# Designing a minibinder for a YCII-related protein

How do you grip a surface that offers mostly carbon? This site, on a YCII-related domain-containing protein from Actinomycetota, is lined with aromatic rings, methionines and prolines, with a few charged groups among them. A binder has to match those nonpolar shapes without stranding polar atoms away from water.

The target: MPTYLVTYHGNGAPPATPEAQQQAMEAFGAWVASVGDAMVDPGAPLAASKSVSSSGSSDGPTSGRIAGYTLLRAADLDAAVQLVNNHPFISRGGTLQVSEAISIGA

The starting binder, 85 residues long: SRAERELDIFAKMVYLFFMLFGAPSKEEREEFRRELREKVREMRERLRGIDDDISEEERRRIRKEIREEIFKFAREFMERMRARQ

Structure prediction before any mutation:
């Protein structure tokens, strides 16, 4: 089963109240449960970045900041998208990008 | 073990949640990471005696306990963070 790189984009708004925080954490827990064994690597949040090209390096990304990543396994791209459709980062104003990591080995 | 793998997965996801939704300062991030590592160490020690041969029902119970303890830690940390305002 292919591996998919999920990248987190944008700035999710922090929950404004303890109740909203609890709801977000419950939605997050539910999302983790729904992914189950498809979770390859929960990943990590990402700090500041630099862009490097033939003209040198510069601060920041070439396009939109990537706030974090996660690795999932799924049968195909549509299945990977379905795994993240209900991710709480999206309901908080963020965007997830899902990309196949193409194997070059056997 | 499977229980320790579940602990590691959930701890990483809670850290990702904290960073994505909490907007922490550098000091808050470092403190959260340090306290989370200690919580995970404490829980891993409790989980070491559990074999992978346990029943499905007991496995579900342990997974629920892991999630509840890590959620409680994160919630209490964020409440303390707000109280410092």
């Amino acid at each position: 089963m292919p591996t998919y790189l999920v990248t987190y984009h944008g700035n999710g708004a922090p929950p404004a109240t303890p109740e909203a925080q609890q709801q977000a954490m419950e939605a997050f827990g539910a999302w983790v449960a729904s992914v189950g064994d498809a979770m390859v690597d929960p990943g990590a949040p990402l700090a500041a970045s630099k862009s490097v090209s033939s003209s040198g390096s510069s601060d920041g990304p070439t396009s939109g900041r990537i706030a974090g990543y996660t690795l999932l396994r799924a049968a195909d791209l549509d299945a990977a998208v379905q795994l993240v459709n209900n991710h709480p980062f999206i309901s908080r104003g963020g965007t997830l990008q899902v990309s196949e990591a193409i194997s070059i080995g056997a | 073990s499977r229980a320790e793998r579940e602990l590691d997965i959930f701890a990483k996801m809670v850290y990702l949640f904290f960073m994505l939704f909490g907007a922490p300062s550098k000091e808050e991030r470092e403190e959260f990471r340090r306290e989370l590592r200690e919580k995970v160490r404490e829980m891993r020690e409790r989980l070491r005696g559990i074999d992978d041969d346990i029943s499905e029902e007991e496995r579900r119970r342990i997974r629920k306990e892991i999630r509840e303890e890590i959620f409680k830690f994160a919630r209490e940390f964020m409440e303390r963070m707000r109280a410092r305002q």

The binder meets the site with its first and third helices. Each mutant is built on, and compared with, the best design so far, called the template. All structures and changes in binding here are a prediction model's estimates, and none has been measured.

Mutant 1. Ile9Leu/Leu16Gln/Phe17Ala alters the first helix, where Ile9 touches target Pro42, Leu16 touches target Tyr8 and Pro45, and Phe17 lies against target Ala24, Met25 and Phe28. Predicted affinity is lower. Leu9 keeps its contact, and Gln16 hydrogen-bonds to target Thr70 and nearby backbone, but those bonds may not repay the lost nonpolar surface.

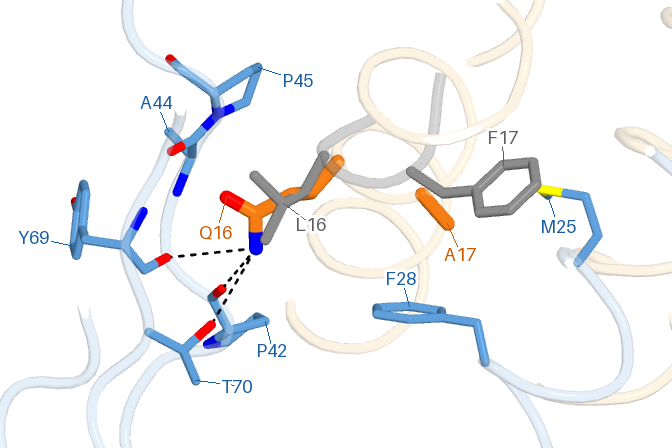
Leu16Gln and Phe17Ala near target Phe28, Pro45 and Thr70, with old side chains gray, new ones orange and target residues blue. Dashes in these pictures mark polar contacts in a single prediction; the text follows the consensus of the predictions, so the two can differ.

Mutant 2. Leu16Thr/Leu20Pro replaces Leu16 together with Leu20, which rests on target Tyr8, Ala67 and Phe89. Predicted affinity drops sharply, and no reliable binding pose emerges. Threonine is short and proline disrupts helices, so both packing and backbone may suffer.

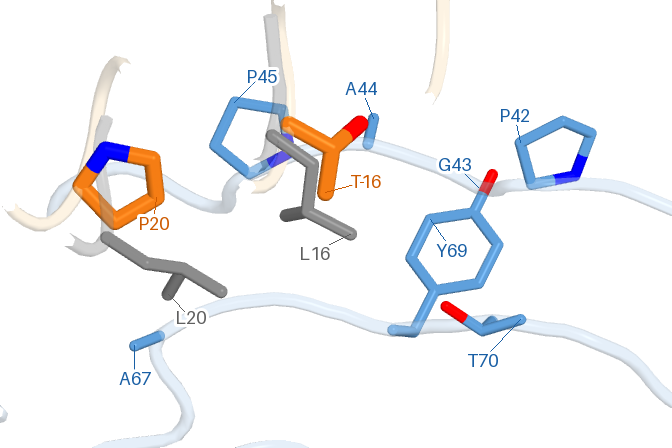
Leu16Thr and Leu20Pro, overlaid on the template's pose, near target Pro45 and Ala67.

Mutant 3. Lys12His/Met13Leu/Tyr15Val changes Lys12, salt-bridged to target Asp41; Met13, nestled among target Phe28, Trp31, Val32, Met39 and Pro42; and Tyr15, which covers target Pro45. The result is lower predicted affinity and an uncertain pose. Histidine, mostly neutral, is probably a poor partner for aspartate, though any of the replacements could be responsible.

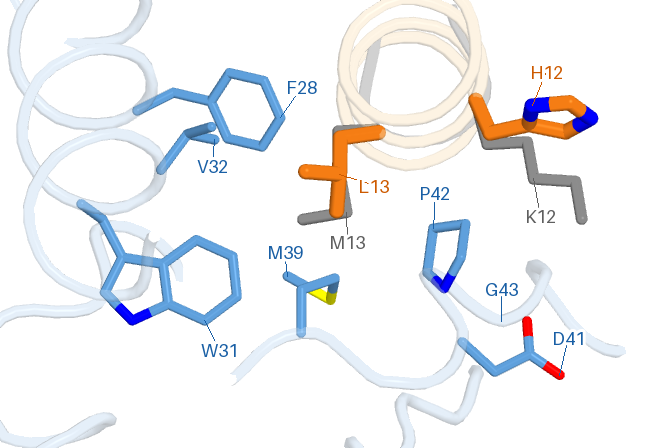
Met13Leu and Lys12His beside target Phe28, Trp31 and Asp41.

Mutant 4. Lys12Asn/Met13Phe/Arg75Ser revisits the same lysine and methionine, plus Arg75, which grazes target Gln21, Gln22 and Met25 from the third helix. Predicted affinity is much lower. The model cannot place the binder with confidence, but lost charge at 12 and a bulky ring at 13 are plausible causes.

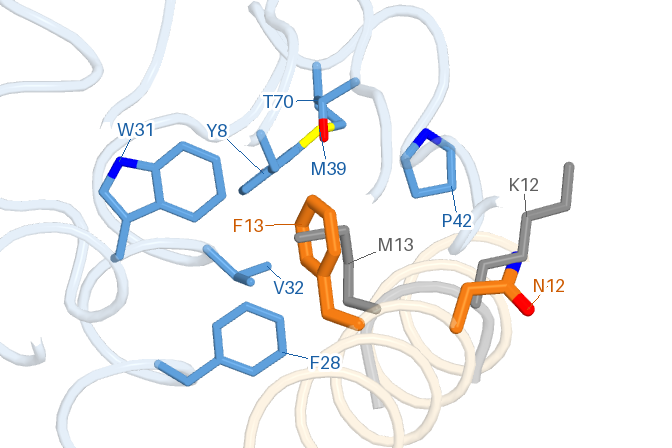
Met13Phe and Lys12Asn near target Phe28, Val32 and Pro42.

Mutant 5. Phe17Leu/Phe21Val swaps the ring lying on target Met25 and Phe28, along with Phe21, which meets target Pro88, Phe89 and Arg92. Predicted affinity falls, with no dependable pose. Smaller aliphatic groups may cover these patches less fully.

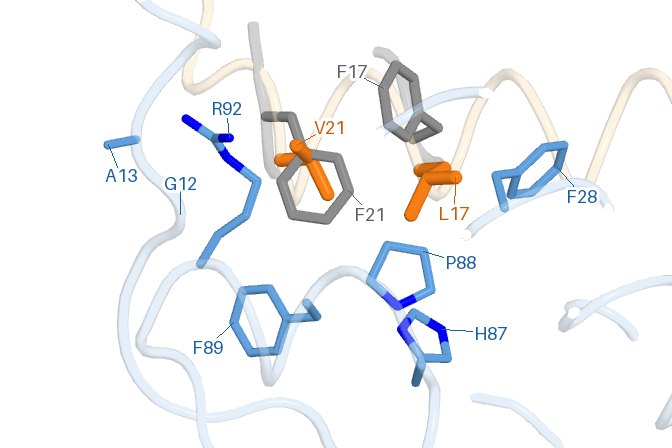
Phe21Val and Phe17Leu near target Phe28, Pro88 and Phe89.

Mutant 6. Leu20Val/Arg67Phe/Phe71Tyr involves Leu20, on target Tyr8 and Phe89; Arg67, which has no lasting contact; and Phe71, on target Met25 and Gly29. A large loss of predicted affinity follows. The pose is too uncertain to show why, although valine has less reach than leucine and suits helices less well.

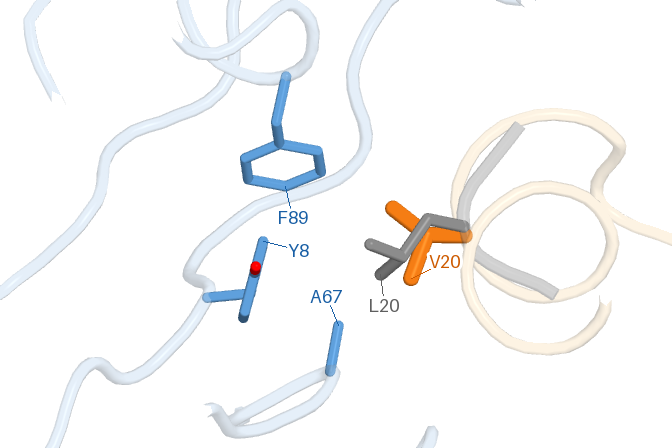
Leu20Val beside target Tyr8, Ala67 and Phe89.

Mutant 7. Leu20Ile/Phe71Leu returns to the leucine by target Tyr8 and the ring over target Gly29. Predicted affinity is lower. Ile20 keeps target Phe89 but trades Tyr8 and Ala67 for Pro45, Leu71 only brushes the target, and the binder's Lys12 loses its salt bridge. Shape seems to matter even among nonpolar residues.

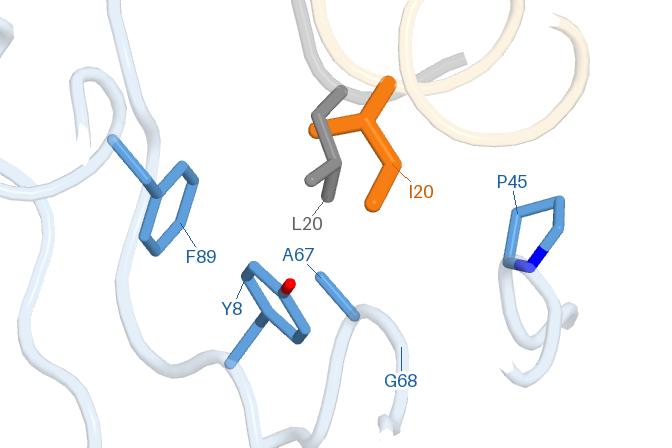
Leu20Ile among target Tyr8, Pro45, Ala67 and Phe89.

Mutant 8. Lys12Arg/Met78Glu replaces the partner of target Asp41 and a third-helix methionine touching target Gln21. Predicted affinity is essentially unchanged, so the template stays. Arg12 preserves the salt bridge and hydrogen-bonds to the backbone of target Gly43, while Glu78 still touches target Gln21. Either long cation appears to serve at 12.

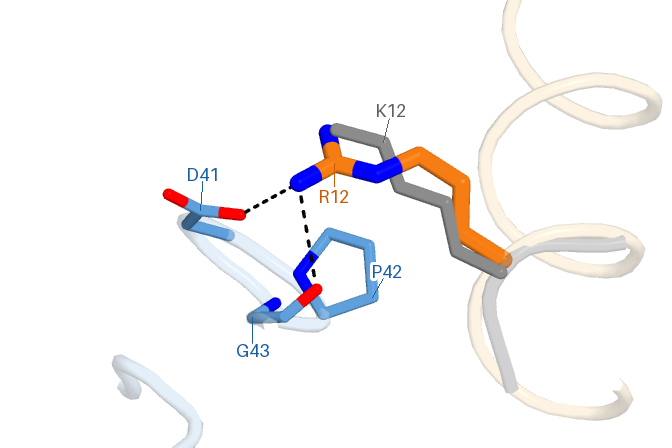
Lys12Arg beside target Asp41, Pro42 and Gly43.

Mutant 9. Met13Ala/Arg82Trp changes the methionine among target Phe28, Trp31 and Val32, and Arg82, which hydrogen-bonds to target Gln21 near the binder's C-terminus. Predicted affinity is much higher, and this becomes the template. Ala13 touches only target Phe28 and Pro42, while Trp82 spreads over target Ala16, Thr17, Pro18 and Gln21. The binder's Phe71 now reaches target Phe28 too. Alanine may let the helices settle closer while tryptophan extends the interface, but their shares cannot be separated.

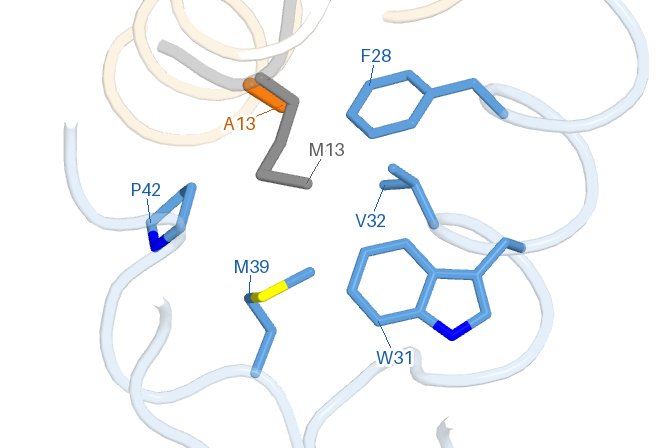
Met13Ala beside target Phe28, Trp31, Val32 and Pro42.

Mutant 10. Ile9Val/Ala74Arg alters the isoleucine on target Pro42 and a third-helix alanine that just reaches target Met25. Predicted affinity falls steeply. Val9 keeps its contact and Arg74 leans on target Met25, which the binder's Arg75 and Met78 no longer touch. Arginine may crowd its neighbors, though the contacts hardly explain so large a loss.

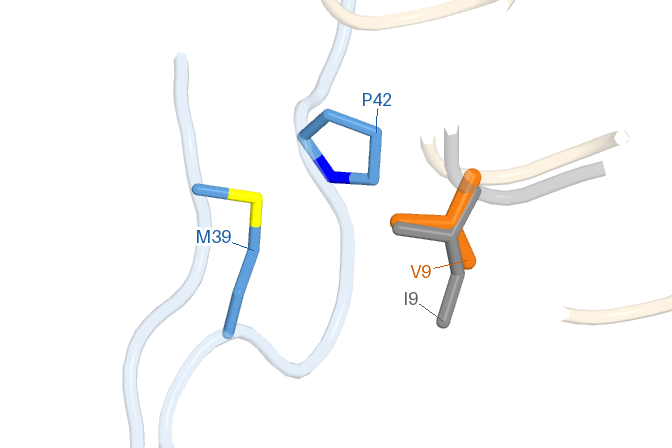
Ile9Val near target Met39 and Pro42.

Mutant 11. Ser1Asn/Ala23Glu/Ala74Leu changes Ser1, which makes no steady contact, loop residue Ala23, which skims target Pro14, and Ala74 by target Met25. Predicted affinity holds about level, and the template is retained. Leu74 rests against target Met25, Glu23 only grazes target Gly12 and Pro14, and Asn1 stays free. Any gains are apparently small or offset.

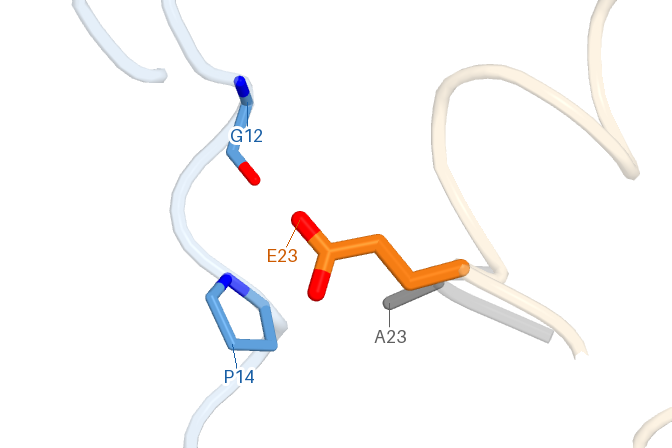
Ala23Glu near target Gly12 and Pro14.

Mutant 12. Phe17Ile/Phe21Met replaces the rings facing target Phe28 and Phe89, respectively. Predicted affinity goes down. Ile17 loses target Ala24, Met21 loses target Pro88, and several third-helix contacts disappear. As in mutant 5, aliphatic chains seem unable to match these broad rings.

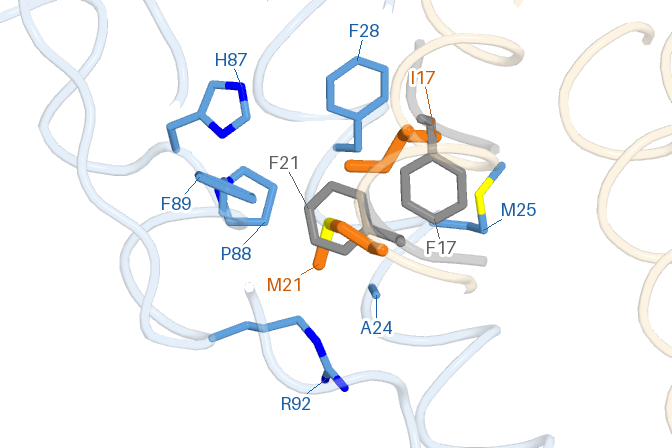
Phe21Met and Phe17Ile near target Ala24, Phe28, Pro88 and Phe89.

Mutant 13. Gly22Ile/Ala74Leu changes Gly22, which ends the first helix without a steady contact, and again the alanine by target Met25. Predicted affinity rises, making this the template. Ile22 meets target Gln21 and Leu74 meets target Met25. The binder's Arg59 also pairs with target Asp37, and its Phe21 backbone hydrogen-bonds to target Arg92. Since Leu74 brought no net gain in mutant 11, Ile22 is the likelier contributor, though it is never tested alone.

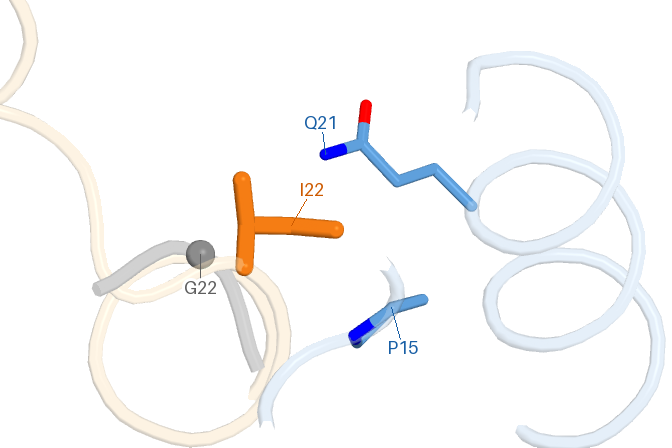
Gly22Ile near target Pro15 and Gln21.

Mutant 14. Ala13Met/Trp82Gln replaces the alanine on target Phe28 and Pro42, and the tryptophan now covering target Pro18, Gln21 and Gln22. Predicted affinity is far lower. Gln82 keeps a hydrogen bond to target Gln21 but covers less surface. Met13 touches target Val32, Met39 and Pro42, and the binder's Arg59 loses its salt bridge. This supports the pairing of small at 13 with large at 82.

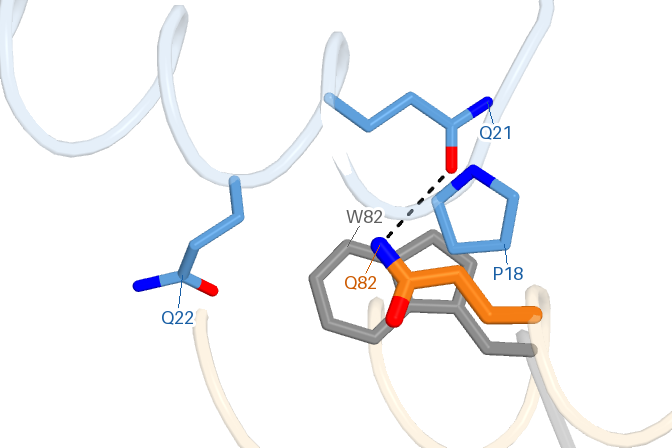
Trp82Gln beside target Pro18, Gln21 and Gln22.

Mutant 15. Glu6Ala/Ala23Gln/Ile70Ala changes Glu6, which lies near the like-charged target Asp37; Ala23, now resting on target Pro14; and Ile70, which has no stable target contact. Higher predicted affinity makes this the template. Gln23 keeps target Pro14 and hydrogen-bonds to the backbone of target Gly12, while neither new alanine engages the target. Relieved repulsion and the new bond plausibly outweigh the loss of the backbone bond to target Arg92.

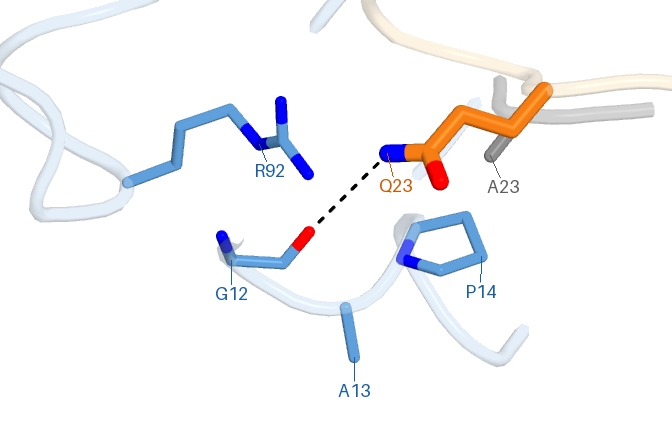
Ala23Gln beside target Gly12 and Pro14.

Mutant 16. Ala13Trp/Phe17Tyr alters two first-helix residues that both touch target Phe28. Predicted affinity is much lower. Trp13 lies on target Phe28, Gly29 and Val32, and Tyr17 hydrogen-bonds to the backbone of target Gln21. Meanwhile the binder's Phe10 loses target Val32 and its Arg59 loses target Asp37. Bulk at 13 may wedge the partners apart.

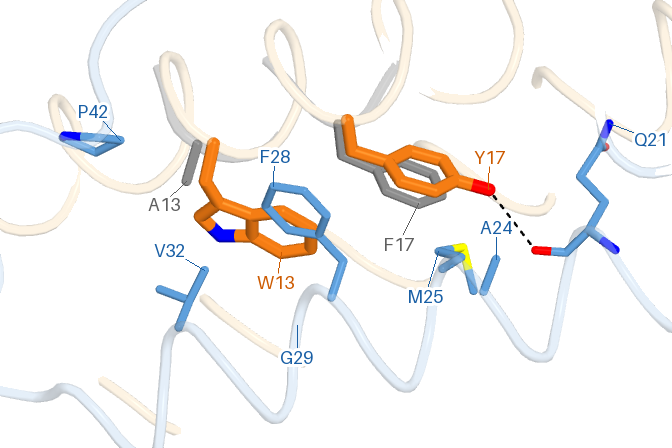
Phe17Tyr and Ala13Trp near target Gln21, Phe28 and Val32.

Mutant 17. Lys12Asn/Trp82Gly replaces the lysine paired with target Asp41 and the tryptophan over target Pro18. Predicted affinity declines. Asn12 merely grazes target Pro42 and Gly43, and Gly82 holds no contact, so a salt bridge and a packing surface go together. The drop is milder than in mutant 14, hinting that Met13 contributed there.

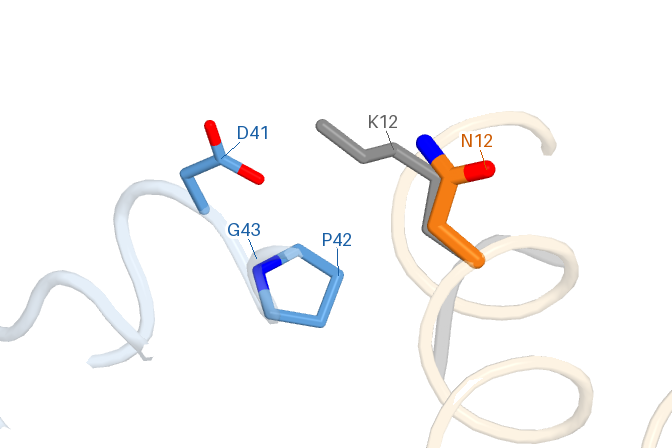
Lys12Asn near target Asp41, Pro42 and Gly43.

Mutant 18. Arg59Pro/Phe71Met changes the third helix at the partner of target Asp37 and at the ring spanning target Phe28, Gly29 and Val32. The mutant has lower predicted affinity. Pro59 forms no salt bridge and may distort the helix, while Met71 retains only target Gly29. A flat ring probably suits the shallow surface around that glycine.

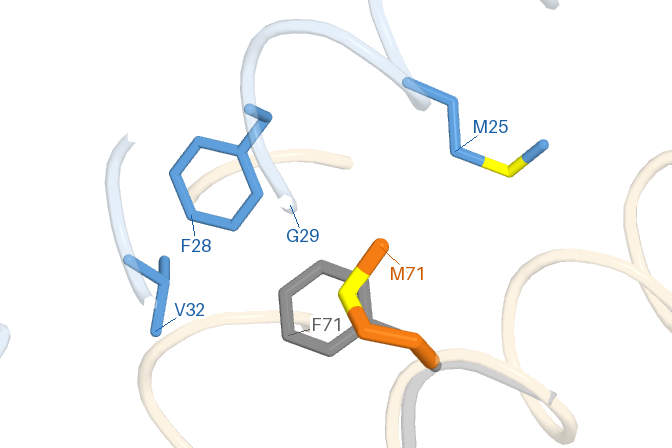
Phe71Met beside target Phe28, Gly29 and Val32.

Mutant 19. Phe21Pro/Ile22Leu replaces the ring against target His87, Pro88, Phe89 and Arg92, and the isoleucine on target Gln21. Predicted affinity plunges, and no trustworthy pose remains. Proline removes the ring and may deform the helix end, making it a likelier cause than leucine.

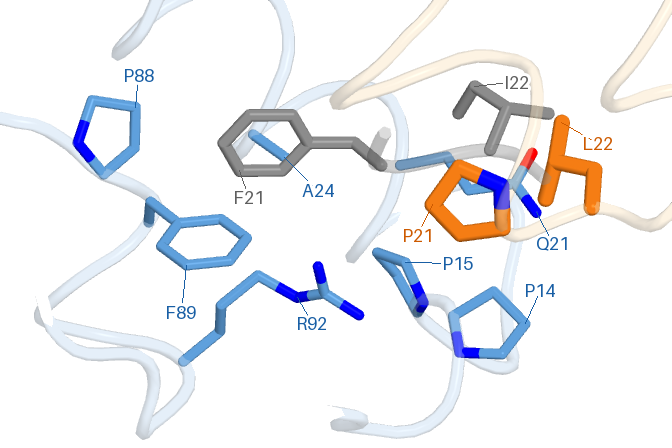
Phe21Pro and Ile22Leu, overlaid on the template's pose, near target Gln21, Pro88 and Phe89.

The best design is mutant 15, which accumulates Met13Ala/Arg82Trp, Gly22Ile/Ala74Leu and Glu6Ala/Ala23Gln/Ile70Ala. Its interface is modelled with confidence, and its predicted affinity is far higher than the starting binder's.

Its sequence: SRAERALDIFAKAVYLFFMLFIQPSKEEREEFRRELREKVREMRERLRGIDDDISEEERRRIRKEIREEAFKFLREFMERMWARQ

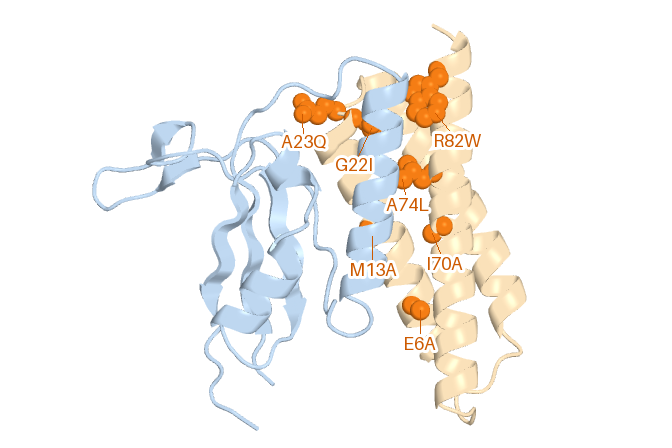
The final complex, with the target pale blue, the binder pale orange and side chains that differ from the start as orange spheres.

What does this target want? Because replacements came in groups, preferences at single positions are inferences. The predictions favor a nonpolar core, with binder leucines at 16 and 20 against target Tyr8, and phenylalanines at 17 and 71 around target Phe28 and at 21 against target Pro88 and Phe89. They favor a small residue at binder position 13, combined with tryptophan at 82 over target Pro18. Ile22 and Leu74 add packing on target Gln21 and Met25.

Around that core, the predictions favor lysine or arginine at binder position 12 for target Asp41, and Gln23 for the backbone of target Gly12. Near target Asp37, they favor the binder's Arg59, joined by Arg63 in the final model, and a neutral residue at 6. They argue against bulk at 13, shrinking the core rings, branching next to the backbone at 20, proline in the contact helices, and giving up nonpolar packing for hydrogen bonds.